Engineer: How does the starting design sit on its target, an alpha/beta superfamily hydrolase from Amycolatopsis methanolica?

Target sequence: MRLTLDGTPIDYQERGDGPPLLLLPGGAGHADIFDGLAAHLADHYRVAAMSSRLVSARQNGDQHPRVYAEDALGLIDALFDEPPAVFGFSAGAITTLDLLARHPERVRLAVVHEPPVAWTKRRG

Starting nanobody: QVQLVESGGGLVQAGGSLRLACIASGRTSDIKAMAWFRQAPGKEREFVAAIILESGRTYYGESVKGRFTISRDNAKNTVYLQMNRLKPEDTAVYFCAAGRSPLGLVNPRRFGDFWGQGTQVTVSS

A model of the two together, with the target as the first chain:
Amino acid sequence: MRLTLDGTPIDYQERGDGPPLLLLPGGAGHADIFDGLAAHLADHYRVAAMSSRLVSARQNGDQHPRVYAEDALGLIDALFDEPPAVFGFSAGAITTLDLLARHPERVRLAVVHEPPVAWTKRRG
Amino acid sequence: QVQLVESGGGLVQAGGSLRLACIASGRTSDIKAMAWFRQAPGKEREFVAAIILESGRTYYGESVKGRFTISRDNAKNTVYLQMNRLKPEDTAVYFCAAGRSPLGLVNPRRFGDFWGQGTQVTVSS
């Protein structure tokens, strides 16, 4: 599935019913890394797995975490009528933390897994 | 209490253009977002485009991206849908919806505190 947010195409997959849950991928940016996890969670949750703009957009190279967080915020507002839980893996963990820091009211619960240590070094 | 009135529908040949307008009246200060949905015969109501009135942030469905443009004139309480390069698959009744919240804006079962009556768009081959 795809939405265009302010001119940027964003791909996502959605399945299940129940409390909303957003899954944010690692540096490769593909939501399909969550296919097994989303299938399990869909029994109890309304799961959206988001691909990053690196997958869907023509732009090259990494973006500031704020850019990915604004994409996630736009998808949250479009898809959900209440704040979701957000799970972020690797680069998605950094995106999740940025989203939580800037928009704490838009995230019910944040779970981060393996945020990259080298990410903070490269920003410095 | 908000009333929405759509206009600008009609018959057009494939490749042509139409501009829809949705005028809101009543207690319009409560509206945070406006959206267009469409329904073809025998199909579910489909998200087309939306705009957040305060920020101007826009949303487009995959089937219309690059061909349709949503815009707003807050002074006139009006939202427009410019539809270019129309295809027969765009044939549908187009509905304007408004919400007191922008949340769930792509889902007609969750978004839309107020709805217009719809305007027919027919695209001939």
């Amino acid at each position: 599935m795809r939405l265009t947010l302010d001119g940027t195409p964003i791909d996502y997959q959605e399945r299940g019913d129940g409390p909303p849950l957003l899954l944010l991928p690692g540096g490769a940016g593909h939501a399909d890394i969550f296919d097994g996890l989303a299938a399990h969670l869909a029994d109890h949750y309304r799961v959206a797995a988001m691909s990053s703009r690196l997958v869907s957009a023509r732009q090259n190279g990494d973006q500031h975490p704020r850019v990915y967080a604004e994409d996630a915020l736009g998808l949250i507002d479009a898809l959900f009528d209440e704040p979701p839980a957000v799970f972020g893996f690797s680069a998605g963990a950094i995106t999740t933390l940025d989203l939580l820091a800037r928009h704490p009211e838009r995230v019910r619960l944040a779970v981060v897994h393996e945020p990259p240590v080298a990410w903070t070094k490269r920003r410095g | 209490q908000v009333q929405l009135v759509e206009s600008g529908g009609g018959l057009v040949q494939a490749g042509g253009s139409l501009r829809l307008a949705c005028i809101a009246s009543g207690r319009t200060s409560d509206i945070k977002a406006m959206a267009w949905f469409r329904q073809a015969p025998g199909k579910e109501r489909e998200f087309v485009a939306a705009i957040i009135l305060e920020s101007g942030r826009t949303y487009y469905g995959e089937s219309v991206k690059g061909r349709f443009t949503i815009s707003r004139d807050n002074a006139k309480n009006t939202v427009y849908l410019q539809m270019n390069r129309l295809k027969p698959e765009d044939t549908a009744v187009y509905f304007c919806a408004a919400g007191r919240s922008p949340l769930g804006l792509v889902n007609p079962r969750r978004f839309g505190d107020f709805w217009g009556q719809g305007t027919q768009v027919t695209v001939s081959s």

Analyst: The structures and binding effects described here all come from computation, not measurement. Numbering is sequential along each chain, rather than by an antibody scheme.

The binder's CDR2 and adjoining framework lie along the target's first strand and the loop after it. Binder T58 and Y60 make backbone hydrogen bonds with target D6 and T4, while binder R57 forms a salt bridge with D6. Binder Y59 rests between that strand and a target helix. CDR3 meets the end of the helix, around target D77 to D81.

Engineer: What does the replacement V106Y do in the binder's CDR3?

Analyst: Predicted binding is weaker. The valine sits against target L3 and A78 and makes a backbone hydrogen bond with A78. With tyrosine, no reliable binding arrangement emerges, perhaps because the ring is too large for the space between strand and helix.

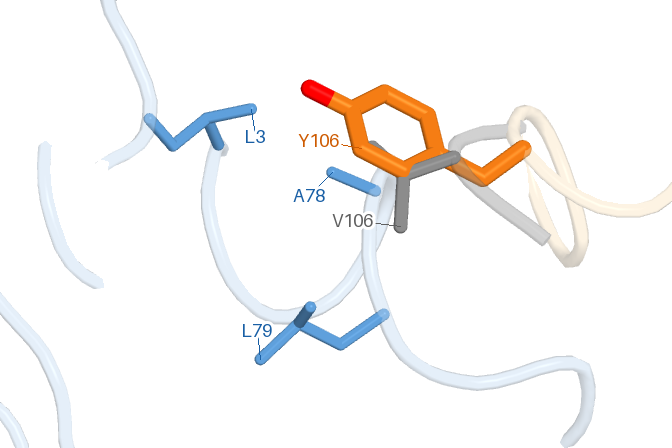
V106Y is shown near target L3, A78 and L79, with the old side chain gray, the new one orange and target residues blue. Each close-up shows one of several predicted models, with close polar atoms joined by dashes; the discussion ignores those that don't recur across predictions.

Engineer: What about Y59H, in CDR2?

Analyst: The modelled interaction gets weaker. The tyrosine covers target L5, G74 and A78 and hydrogen bonds to the G74 backbone. The histidine variant has no dependable placement, but a more polar ring plausibly suits this nonpolar patch less well.

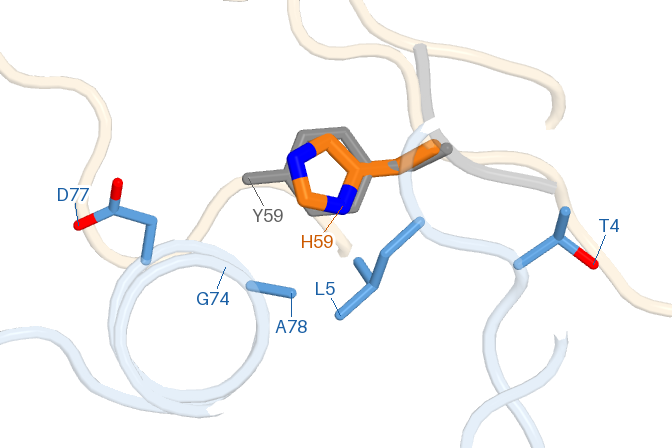
Y59H is shown with target L5, G74, D77 and A78.

Engineer: Suppose Y59R, V106H and R110P come together.

Analyst: That variant also has weaker predicted binding than the parent, still the starting design. Its position on the target is uncertain. It puts polar groups at two nonpolar contacts and removes the side chain that pairs with target D81. Any of these could matter, and their effects cannot be separated.

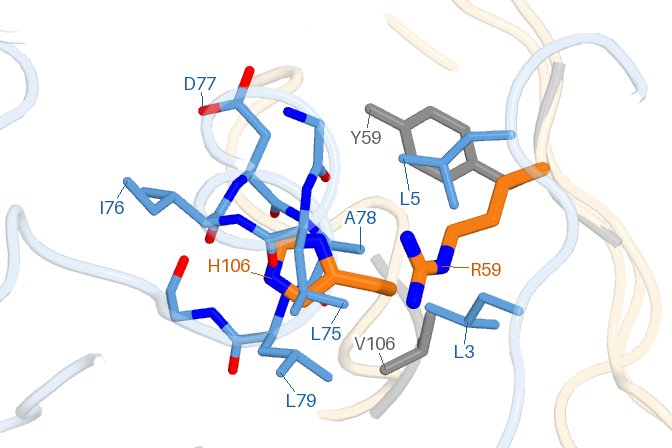
Y59R and V106H are overlaid on the earlier design's pose, near target L3, L5, G74 and A78.

Engineer: How does N107D fare in CDR3?

Analyst: Predicted binding is stronger, and this variant becomes the parent. Neither the asparagine nor the aspartate keeps a steady contact with the target, so the contacts do not explain the gain.

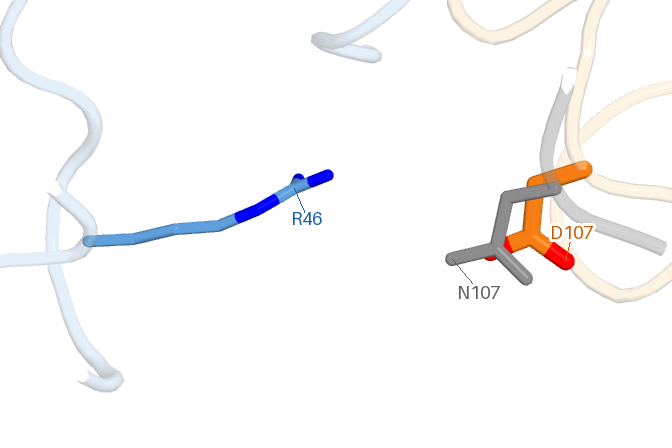
N107D is shown with target R46.

Engineer: And L103I, in the same loop?

Analyst: The modelled interaction gets much weaker. The leucine lies against target D77 and D81, whereas the isoleucine variant cannot be placed with confidence. Isoleucine branches right beside the backbone, which may hinder the shape the loop needs at the helix end.

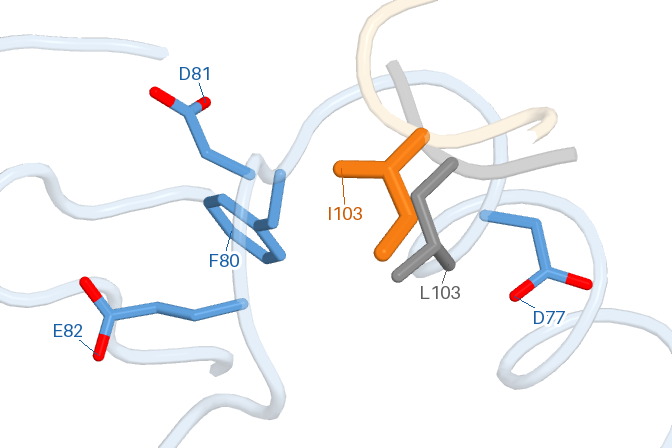
L103I appears beside target D77, F80, D81 and E82.

Engineer: What happens with G104N next door?

Analyst: Predicted binding is far weaker. The glycine makes backbone hydrogen bonds with target D77 and F80, bringing the two chains very close. Asparagine yields no trustworthy complex, possibly because its side chain crowds that approach.

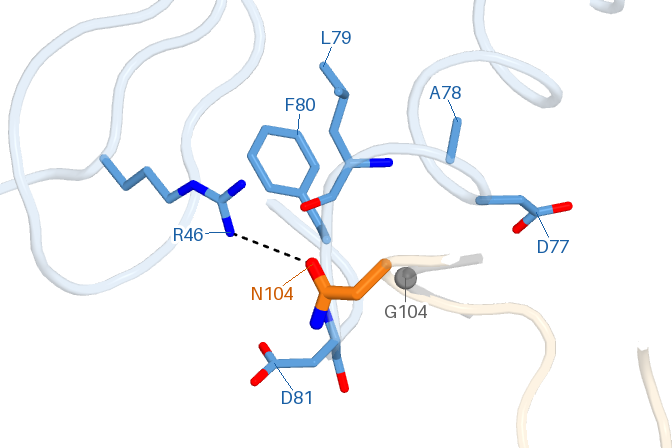
G104N is shown with target D77, F80, D81 and their neighbors.

Engineer: What does L105G do?

Analyst: It makes the modelled interaction much weaker. The leucine leans on target A78 and hydrogen bonds to it through the backbone. Glycine could in principle keep that bond, but it removes the packing and adds flexibility, which may be why no clear binding arrangement appears.

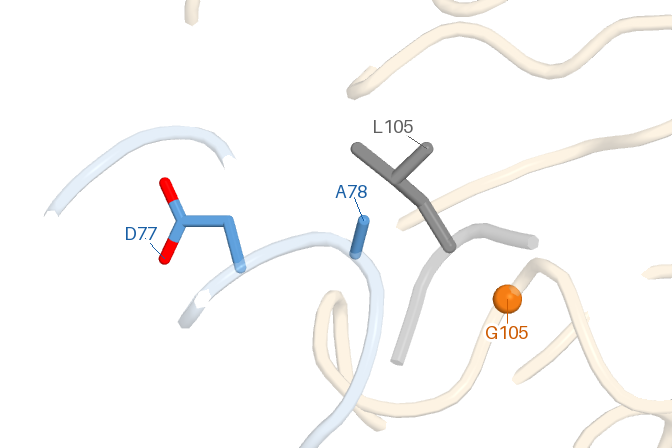
L105G is drawn with target D77 and A78.

Engineer: Back in CDR2, what about G56Q?

Analyst: Predicted binding is essentially unchanged, and the parent keeps its glycine. That residue only grazes target D6, and glutamine makes no lasting contact. The position seems peripheral enough to accept a longer side chain without benefiting from it.

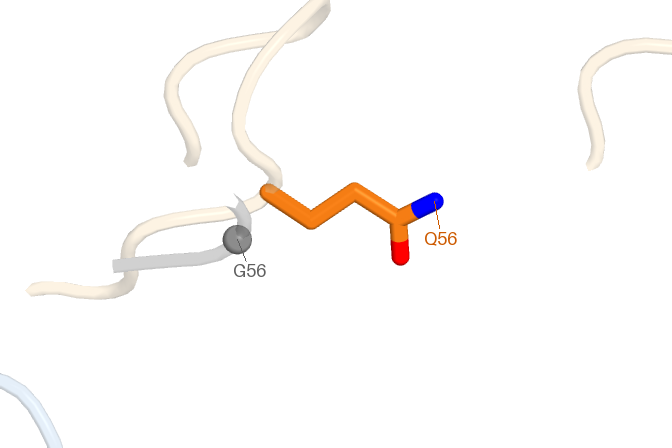
G56Q is shown with no target residue near enough to draw.

Engineer: How does V106W turn out?

Analyst: Much weaker predicted binding results. In this parent, the valine nestles against target L3, A78 and L79 and keeps its backbone bond to A78. Tryptophan, like tyrosine, leaves the placement unresolved. Since tryptophan is hydrophobic too, bulk is the likelier problem.

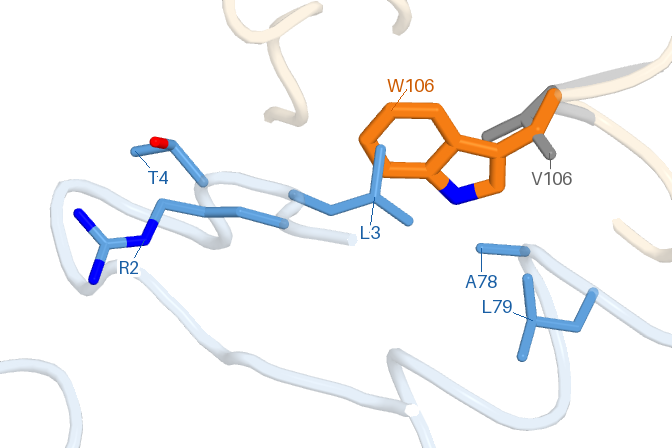
V106W is overlaid on the earlier design's pose, near target L3, A78 and L79.

Engineer: What if T58I, L103I and G104E are combined?

Analyst: The modelled interaction gets far weaker, with no reliable complex. T58I removes a hydroxyl that can hydrogen bond to target D6, and G104E brings a negative charge near target D77 and D81. However, L103I alone already causes a large predicted loss, so this says little about the other two.

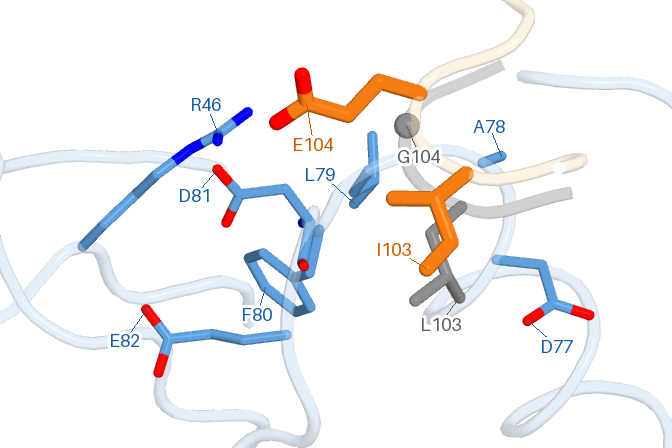
G104E and L103I are shown with target D77, F80, D81 and E82.

Engineer: What does L103G do?

Analyst: Predicted binding is much stronger, and this becomes the parent, carrying N107D too. Where leucine pressed against target D77 and D81, glycine only brushes them and F80. Meanwhile, binder P102 comes to rest on D77.

Leucine may be a poor partner for those acidic residues, and glycine's backbone freedom may let the loop settle better. That would also fit the result with isoleucine, which is both nonpolar and more restrictive.

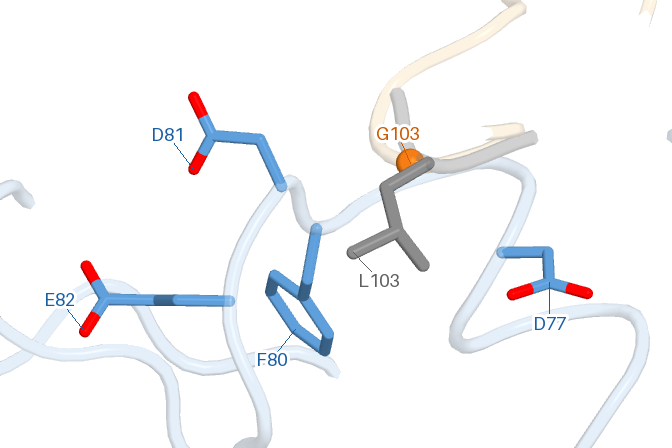
L103G appears beside target D77, F80, D81 and E82.

Engineer: And G104A on that parent?

Analyst: The modelled interaction stays about the same, so glycine is retained. Alanine preserves the backbone hydrogen bonds with target D77 and F80 and adds packing against F80 and D81. There appears to be room for a methyl group, though the added contact brings no clear gain.

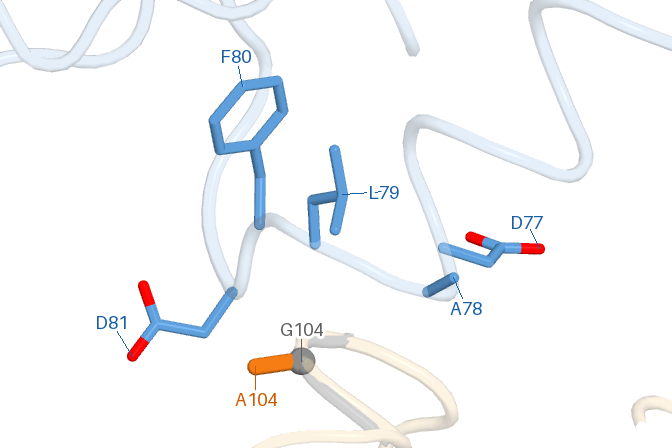
G104A is shown with target D77, F80, D81 and nearby residues.

Engineer: How about Y59D?

Analyst: Predicted binding becomes far weaker, and the variant has no convincing placement. Tyrosine's cover of target L5, G74 and A78 gives way to a short, charged side chain. Shedding water from a carboxylate against that nonpolar surface is probably costly, and target D77 nearby could repel it.

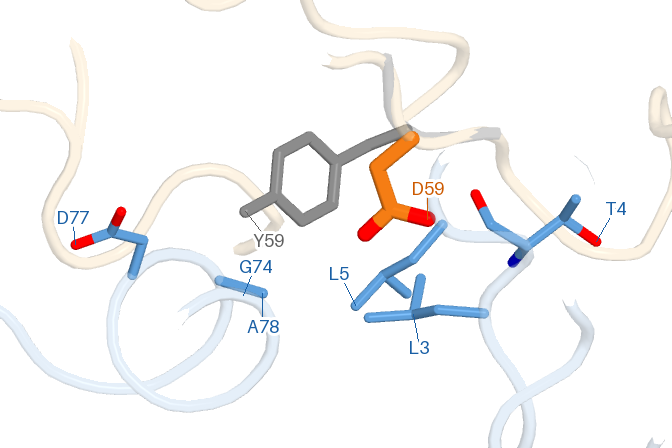
Y59D is overlaid on the earlier design's pose, near target L5, G74, D77 and A78.

Engineer: What does G104I give?

Analyst: A much weaker modelled interaction. The parent's backbone bonds to target D77 and F80 cannot be confirmed, because the complex is poorly defined. With alanine tolerated and both asparagine and isoleucine disfavored, the limit looks like size more than polarity.

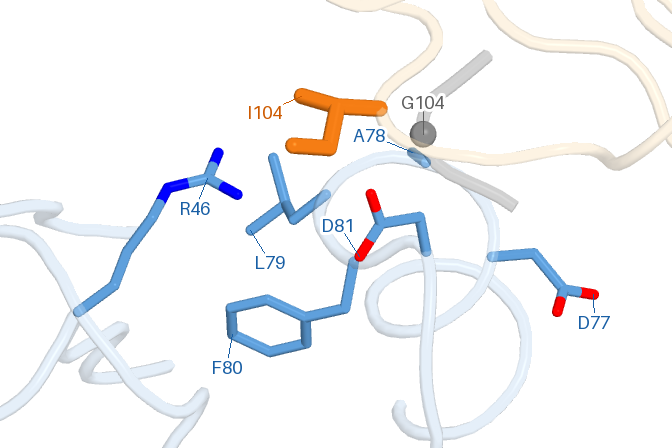
G104I is drawn with target D77, F80, D81 and their neighbors.

Engineer: What follows from L105D?

Analyst: Predicted binding is far weaker. The parent's leucine lies on target A78 and makes backbone hydrogen bonds with D77 and A78. No dependable arrangement emerges for aspartate. It trades a nonpolar contact for a negative charge near an already acidic helix end, which is likely unfavorable.

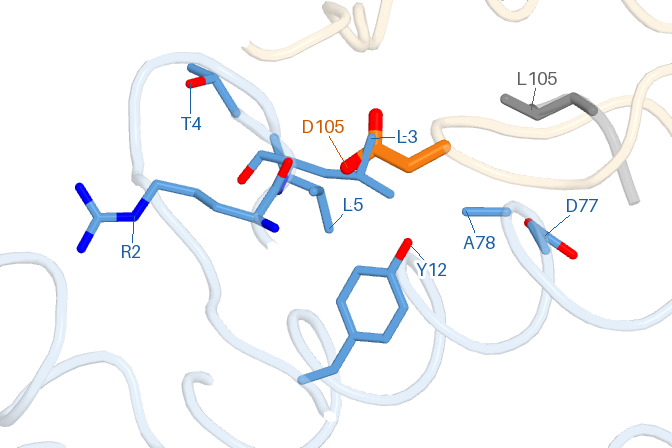
L105D is overlaid on the earlier design's pose, with target L3, L5, D77 and A78.

Engineer: What about R110Y, further along CDR3?

Analyst: The modelled interaction gets weaker. The arginine forms a salt bridge with target D81 while lying against the similarly charged target R46. Tyrosine still touches D81 but cannot pair with its charge. The salt bridge seems to be worth more than relief from any repulsion by R46.

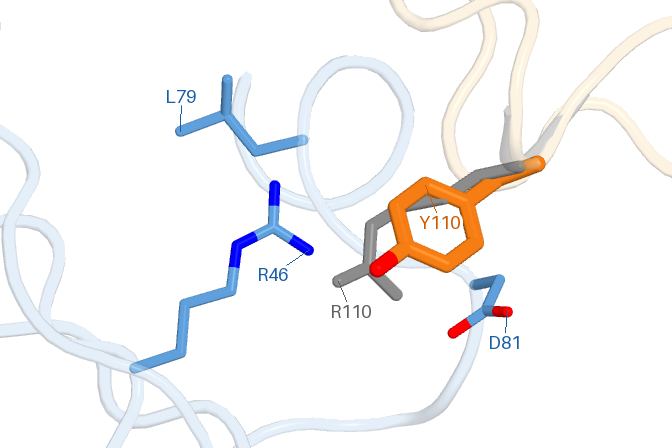
R110Y is shown with target R46, L79 and D81.

Engineer: How does L105G behave now that the parent has L103G?

Analyst: Again, predicted binding is much weaker. Glycine keeps the backbone bond with target A78 but loses both the packing there and the backbone bond with D77. CDR2 shifts too: binder R57 moves its packing from target D6 to G74, and binder Y59 moves its packing and hydrogen bond from target G74 to D77. This suggests the leucine helps hold the wider interface in position.

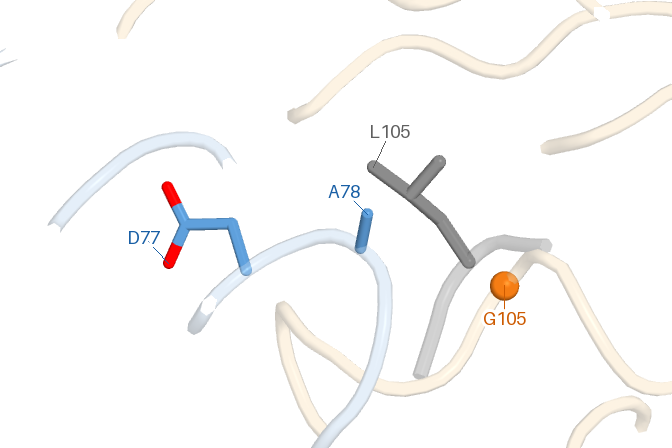
L105G appears with target D77 and A78.

Engineer: What happens with Y59V, P102R and V106I together?

Analyst: Predicted binding is stronger, and all three replacements are carried forward. Binder V59 gives up tyrosine's contacts with target G74 and A78 and sits against L3 and L5. Binder R102 keeps proline's contact with target D77 and adds a salt bridge to it, although it comes near the positive target R106.

Binder I106 retains the contacts with target L3 and A78, including the backbone bond, and also reaches L79. Elsewhere, binder L105 gains packing on target D77, while binder F47 loses its contact with target L3. Better nonpolar packing and the new charge pair could both contribute, but no variant isolates any of the three replacements.

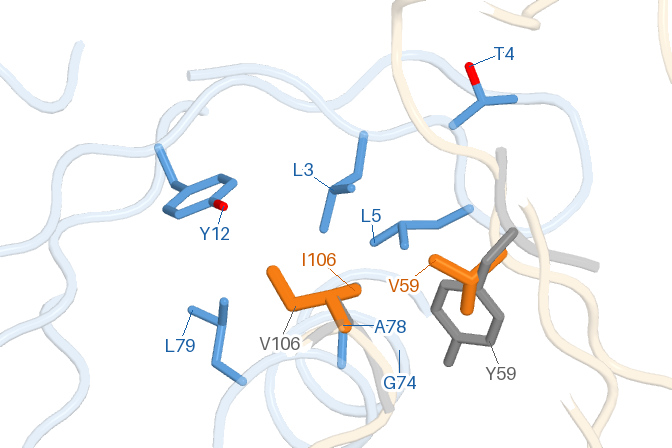
Y59V and V106I are shown with target L3, L5, G74, A78 and L79.

Engineer: Which design comes out best overall?

Analyst: That one, with Y59V, P102R, L103G, V106I and N107D relative to the start. Its predicted binding is much stronger than the starting design's, and its interface is modelled with confidence.

Final nanobody: QVQLVESGGGLVQAGGSLRLACIASGRTSDIKAMAWFRQAPGKEREFVAAIILESGRTVYGESVKGRFTISRDNAKNTVYLQMNRLKPEDTAVYFCAAGRSRGGLIDPRRFGDFWGQGTQVTVSS

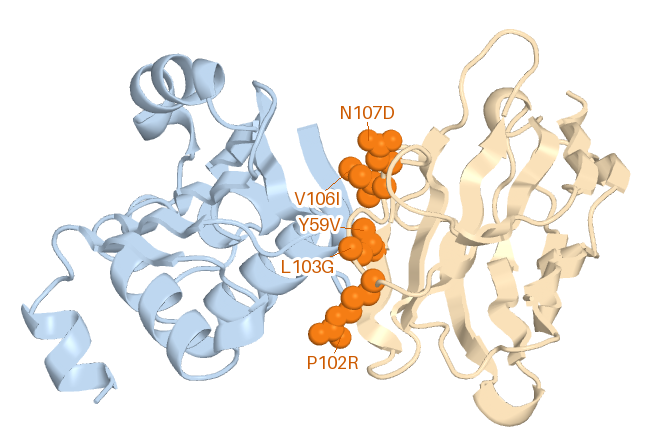
The whole final complex shows the target in pale blue and the binder in pale orange, with side chains that differ from the start as orange spheres.

Engineer: So what does this target want from a binder?

Analyst: The predictions favor backbone pairing at two places: binder T58 and Y60 along target D6 and T4, and binder positions 104 to 106 against target D77, A78 and F80. At the helix end, they favor glycine at binder position 103, nothing larger than alanine at 104, and leucine at 105.

The nonpolar patch of target L3, L5, A78 and L79 appears to suit valine or isoleucine at binder position 106, and tyrosine or valine at 59. V59 and I106 are supported only in combination with binder R102.

Around that patch, the best design sets arginines against acidic residues: binder R57 with target D6 and E70, R102 with D77, and R110 with D81. Only R110 is supported by a replacement of its own. Aspartate at binder position 107 is also favored, for reasons the contacts leave open.

On the binder, the predictions argue against large aromatic rings at 106, histidine or aspartate at 59, isoleucine at 103, bulk at 104, glycine or aspartate at 105, and giving up the positive charge at 110.